Engineer: The target is an AlpA family transcriptional regulator from Pseudomonadota, possibly just one domain of it: MHSAVYLSDTAIAQRFQVSRATVWRWTRSVAFPKPIKLSVGCTRWRLADIEAWEQTRNTPGRRR

The starting binder is an antibody Fv: VH: EVKLDETGGGLVQPGRPMKLSCVASGFDFLDYLMNWVRQSPEKGLEWVAQIHSEDDGSETYYSDSVKGRFTISRDDSKSSVYLQMNNLRVEDMGIYYCTGIQVADAYWGQGTSVTVSS VL: DVVMTQTPLSLPVSLGDQASISCRSSQSLVLSDGIINLRWYLQKPGQSPKVLIYKVSNRYSGVPDRFSGSGSGTDFTLKISRVEAEDLGVYFCSQSRNHLITFGGGTKLEIK

Where does it sit?

Analyst: It covers an arginine-rich surface of helices and loops, from Gln14 to Trp26 and from Glu54 to Arg64. Target residues have no prefix, while H: and L: mark the binder's heavy and light chains, each numbered sequentially. All structures and binding outcomes here are computed, not measured.

Engineer: What does the first round's mutation, L:R39P in CDR-L1, do?

Analyst: Predicted affinity increases, making this the reference, the design that further mutations build on and are compared with. L:Arg39 hydrogen-bonds to Gln17, whereas proline makes no lasting contact. H:Val103 gains packing against Gln17, but other contacts disappear, so the interface does not readily explain the gain.

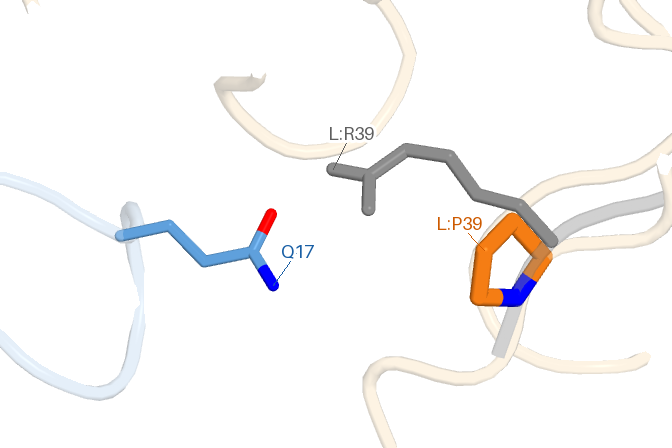
L:R39P near Gln17, with the old side chain gray, the new one orange and the target's residues blue. Only one of the repeated predictions is pictured each time, with dashes for its possible hydrogen bonds; the text follows the consensus of the predictions, so the two can differ.

Engineer: And L:S61Y, in CDR-L2?

Analyst: Predicted affinity is about the same, so the reference stays. Serine lies against Arg64 and tyrosine against Pro60 and Gly61, apparently an even trade.

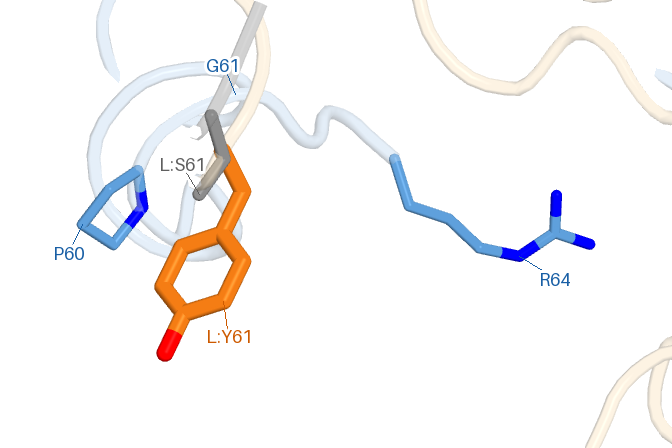
L:S61Y with Pro60, Gly61 and Arg64.

Engineer: What about H:L30N, H:S53N and L:S32N together?

Analyst: Predicted affinity decreases sharply. In the reference, H:Leu30 rests against Arg25 and bonds to it through the backbone, while both serines only graze the target. The mutant cannot be placed reliably, leaving its contacts and the responsible mutation unknown.

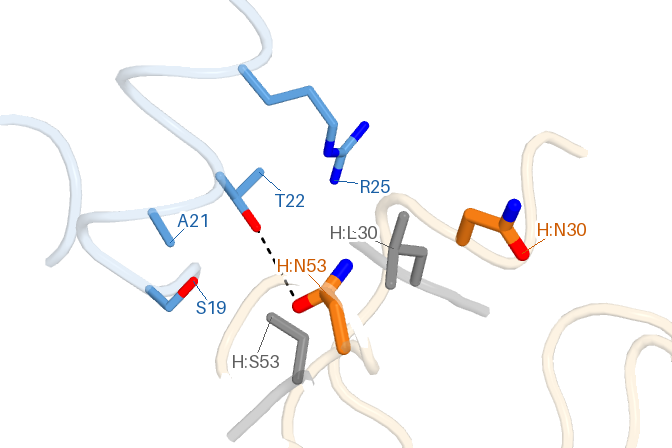
H:S53N and H:L30N with Ser19, Ala21, Thr22 and Arg25.

Engineer: Suppose L:S61Y joins H:V103F and H:A104L in CDR-H3?

Analyst: Predicted affinity increases, and all three enter the reference. H:Val103 contacts Phe16 and Gln17; phenylalanine makes a backbone hydrogen bond with Phe16 and packs against it, Trp53 and Glu54. H:Leu104 reaches Arg57 and Arg63, where alanine has no stable contact, and L:Tyr61 meets Pro60. Larger side chains plausibly cover more surface, though this round cannot divide the credit.

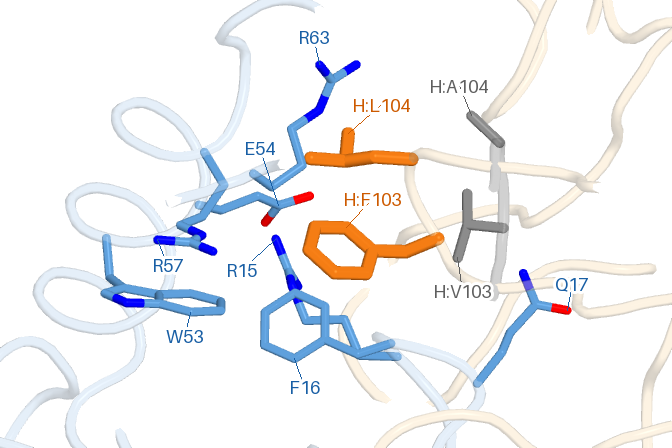
H:V103F and H:A104L with Phe16, Trp53, Glu54, Arg57 and Arg63.

Engineer: How do L:L31F, L:S32R and L:Y61L fare?

Analyst: They decrease predicted affinity. L:Phe31 contacts Gln14 more fully than leucine, L:Arg32 remains unengaged, and L:Leu61 adds Gly61 to the Pro60 contact. L:Asp33 stops packing against Arg15, which may contribute to the loss.

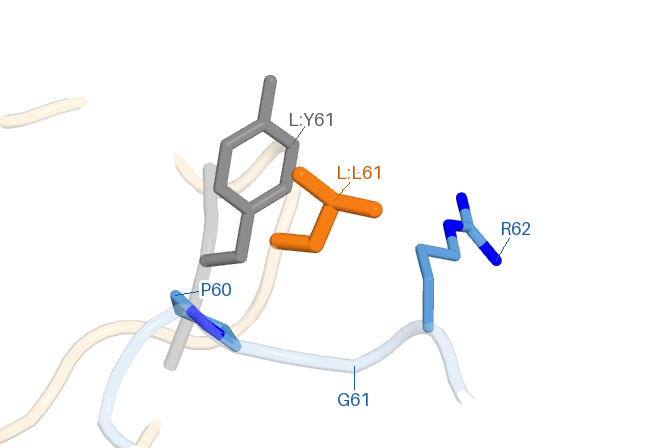
L:Y61L with Pro60, Gly61 and Arg62.

Engineer: And H:D28Q, H:L30E and H:F103V?

Analyst: There is a large decrease in predicted affinity. H:Asp28 only brushes Arg64, but H:Leu30 packs against Arg25 and H:Phe103 against Phe16, Trp53 and Glu54. Losing that packing could matter, although the mutant has no dependable modelled position to inspect.

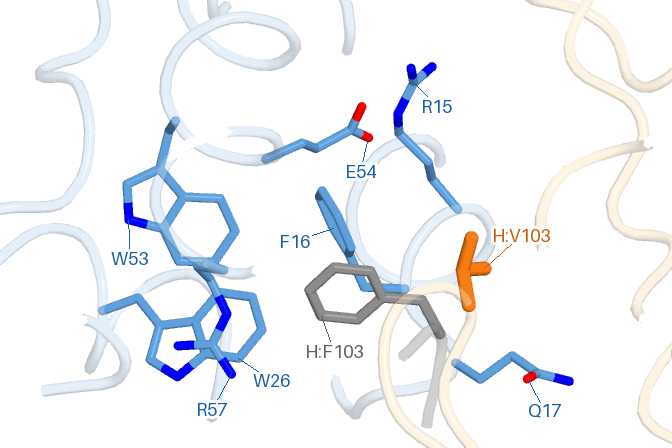
H:F103V with Phe16, Trp53 and Glu54.

Engineer: What does H:L104A do alone?

Analyst: Predicted affinity decreases. Leucine lies against Arg57 and Arg63, while alanine just skims Asn58. This isolates a benefit of leucine, probably because arginine offers a hydrocarbon stretch for packing as well as a charged tip.

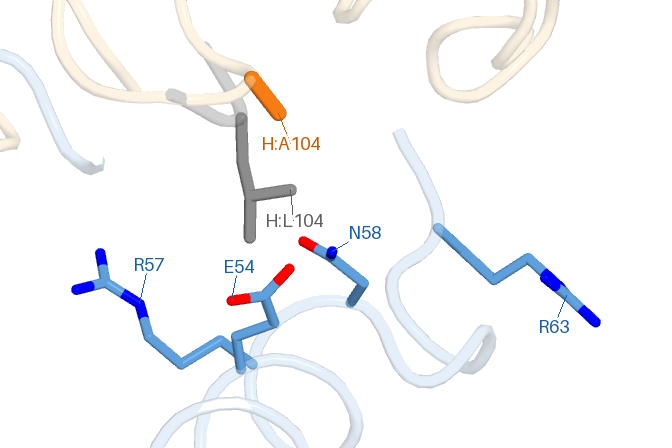
H:L104A with Arg57, Asn58 and Arg63.

Engineer: What about H:G26I with L:D33K?

Analyst: The pair decreases predicted affinity. Neither H:Gly26 nor its replacement engages the target. L:Asp33 forms a salt bridge with Arg15, whereas lysine lies against Val5 and Leu7. Charge reversal is the likely cause, though it is not isolated, and heavy-chain contacts with Ser19 and Ala21 also go.

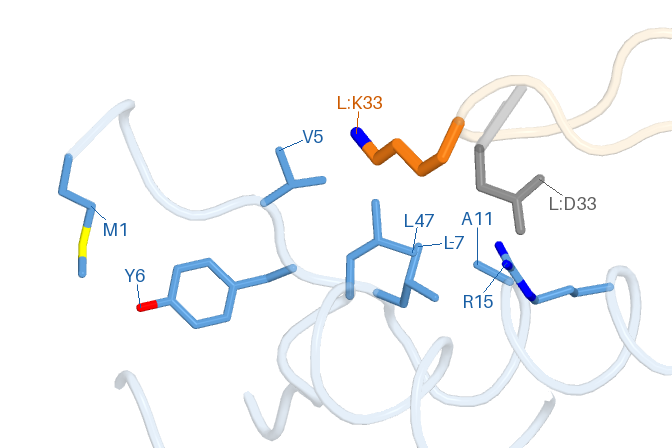
L:D33K with Val5, Leu7 and Arg15.

Engineer: And H:L104P with L:S96I, in CDR-L3?

Analyst: Predicted affinity decreases here too. Proline keeps the Arg57 contact and swaps Arg63 for Asn58, while neighbouring H:Phe103 loses its hold on Phe16. Isoleucine replaces the hydrogen bond from L:Ser96 to Gln17 with packing. Either a constrained loop or the missing hydroxyl could be responsible.

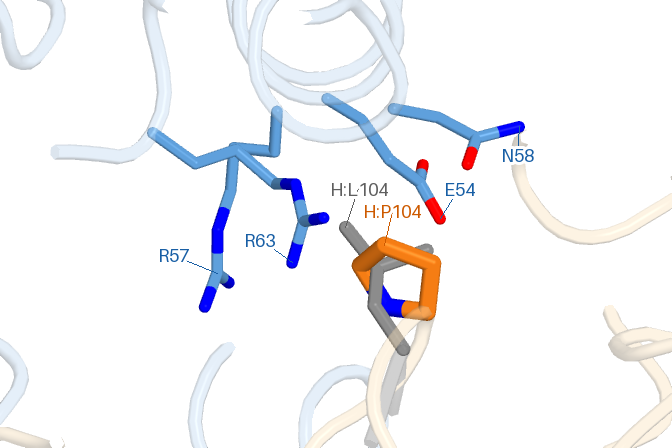
H:L104P with Arg57, Asn58 and Arg63.

Engineer: What happens with H:L33V and H:L104V?

Analyst: Predicted affinity decreases greatly. H:Leu33 spans Gln17, Val18 and Ser19, but valine reaches only Val18. H:Val104 loses Arg63 and scarcely meets Arg57. Both valines seem too short, though their effects cannot be separated.

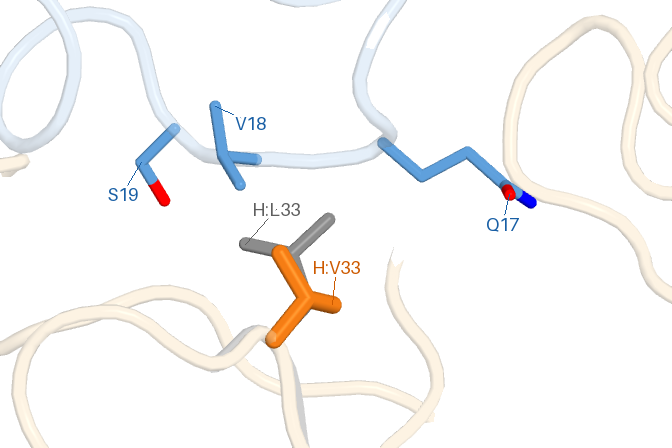
H:L33V with Gln17, Val18 and Ser19.

Engineer: How about H:L30I and L:I35F?

Analyst: Predicted affinity is essentially unchanged, and neither is kept. H:Ile30 packs against Arg25 as leucine does. L:Phe35 retains Arg15 and adds Glu54, while light-chain contacts with Asn58 and Pro60 vanish, perhaps offsetting that.

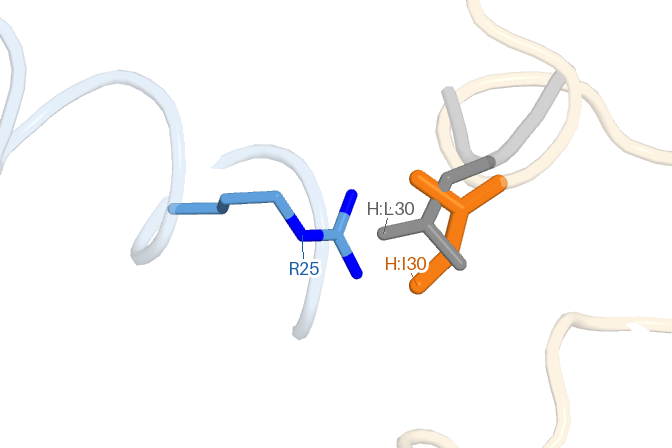
H:L30I beside Arg25.

Engineer: And H:H52Q, L:I35Y and L:Y61S?

Analyst: Together they decrease predicted affinity steeply. H:Gln52 grazes Ser19 much as histidine does. L:Tyr35 keeps Arg15 and adds a hydrogen bond to Glu54, but L:Ser61 loses Pro60, and L:Asp33 loses its packing against Arg15. The cause is unclear, but an added hydrogen bond evidently guarantees nothing.

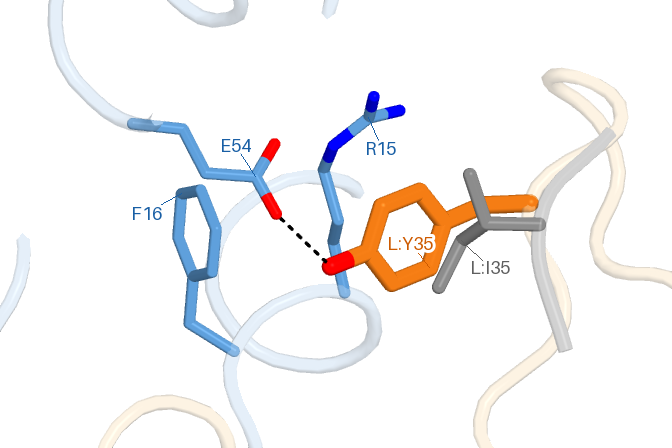
L:I35Y with Arg15, Phe16 and Glu54.

Engineer: What if L:P39R restores the original arginine?

Analyst: Predicted affinity holds about level, so proline stays. Unlike proline, arginine brushes Gln17, though without its original hydrogen bond. Proline's earlier advantage seems to depend on the surrounding sequence.

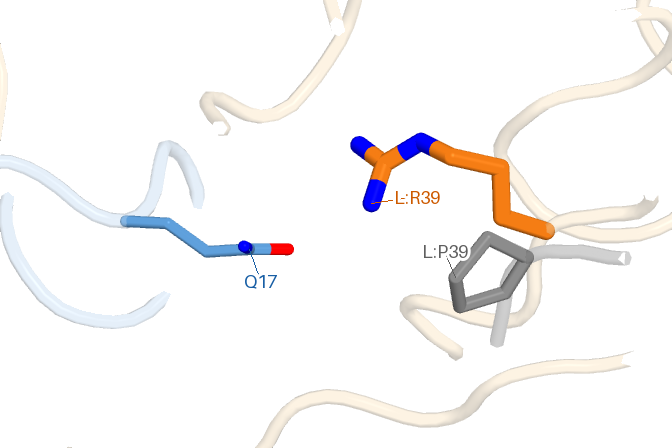
L:P39R beside Gln17.

Engineer: What comes of H:D56N, in CDR-H2, with L:I35S?

Analyst: Predicted affinity increases, and this becomes the reference. H:Asn56 preserves aspartate's packing against Ser19 and Ala21 and its hydrogen bond to the Ala21 backbone. L:Ser35 touches Arg15 less than isoleucine does. H:His52 gains a hydrogen bond to Ser19, which may help, but neither mutation can be credited alone.

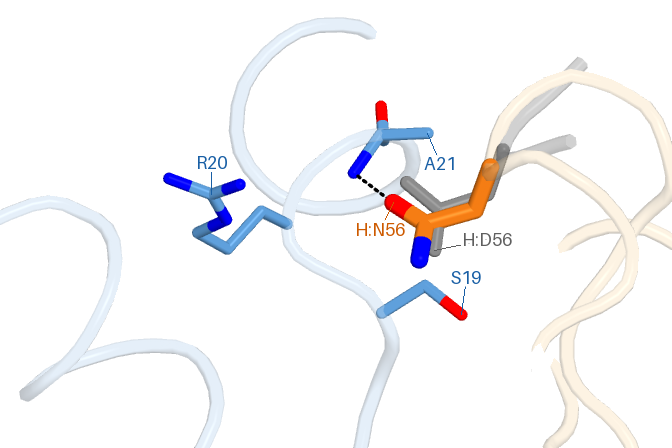
H:D56N with Ser19, Arg20 and Ala21.

Engineer: And H:L30D, H:S53N and L:H99P?

Analyst: Predicted affinity decreases by a wide margin. H:Asp30 keeps the backbone bond to Arg25, H:Asn53 hydrogen-bonds to Ser19 and Thr22 where serine makes only glancing contact, and L:Pro99, like histidine, has no steady partner. However, H:His52 lets go of Ser19 and H:Asp31 loses packing against Trp26, so the new bonds may displace useful contacts.

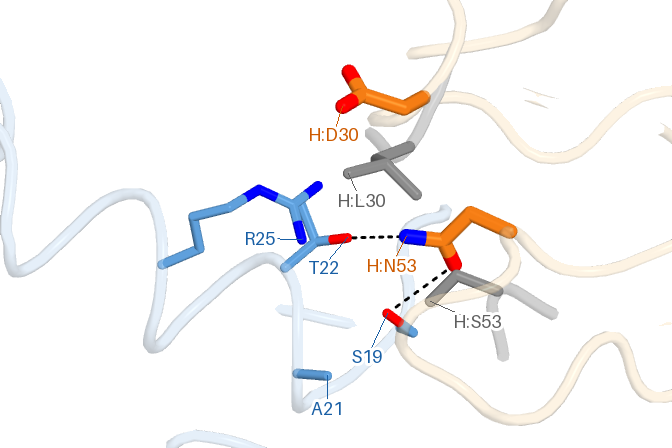
H:S53N and H:L30D with Ser19, Ala21, Thr22 and Arg25.

Engineer: What does H:L30D do by itself?

Analyst: It is enough for a large decrease in predicted affinity. Leucine's backbone bond to Arg25 gives way to a salt bridge with Arg64. That backbone bond survives in the previous round, so its loss cannot be the whole explanation. Isoleucine is tolerated, while asparagine, glutamate and aspartate all accompany large losses, suggesting a preference for nonpolar side chains.

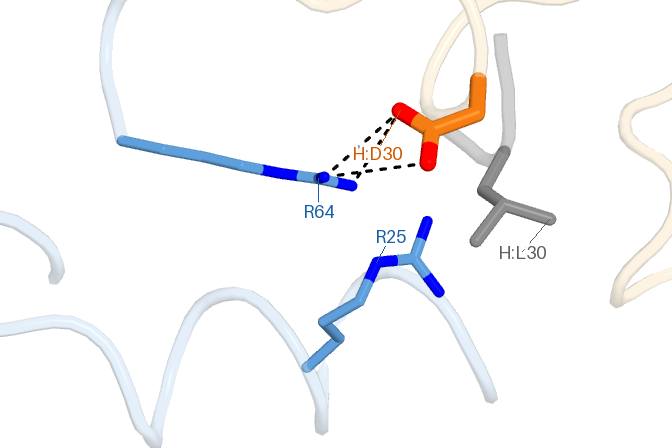
H:L30D with Arg25 and Arg64.

Engineer: Which design is best overall?

Analyst: The one carrying H:D56N, H:V103F, H:A104L, L:I35S, L:R39P and L:S61Y. Its predicted affinity is far above the start's, and its interface is modelled with confidence: VH: EVKLDETGGGLVQPGRPMKLSCVASGFDFLDYLMNWVRQSPEKGLEWVAQIHSEDNGSETYYSDSVKGRFTISRDDSKSSVYLQMNNLRVEDMGIYYCTGIQFLDAYWGQGTSVTVSS VL: DVVMTQTPLSLPVSLGDQASISCRSSQSLVLSDGSINLPWYLQKPGQSPKVLIYKVSNRYYGVPDRFSGSGSGTDFTLKISRVEAEDLGVYFCSQSRNHLITFGGGTKLEIK

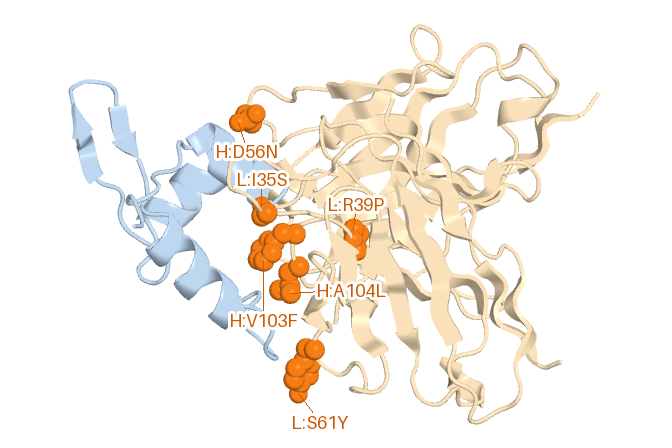
The final complex, with the target pale blue, the binder pale orange and side chains that differ from the start as orange spheres.

Engineer: So what does this target want from a binder?

Analyst: The predictions favor nonpolar side chains at this arginine-rich surface, most clearly H:Leu104 against Arg57 and H:Leu30, or isoleucine, near Arg25. Combined mutations give weaker support to bulky H:Phe103 on Phe16, H:Leu33 across Gln17 to Ser19, acidic L:Asp33 at Arg15 and the L:Ser96 hydroxyl at Gln17. Neutral, polar H:Asn56 and L:Ser35 are favored as a pair. H:Asp31 and H:Asp55 form salt bridges with Arg25, though no round tests them.

The predictions disfavor shortening the contacting leucines, putting lysine in place of L:Asp33, and making H:Leu30 polar or acidic. The target's positive charge does not make an acid welcome everywhere.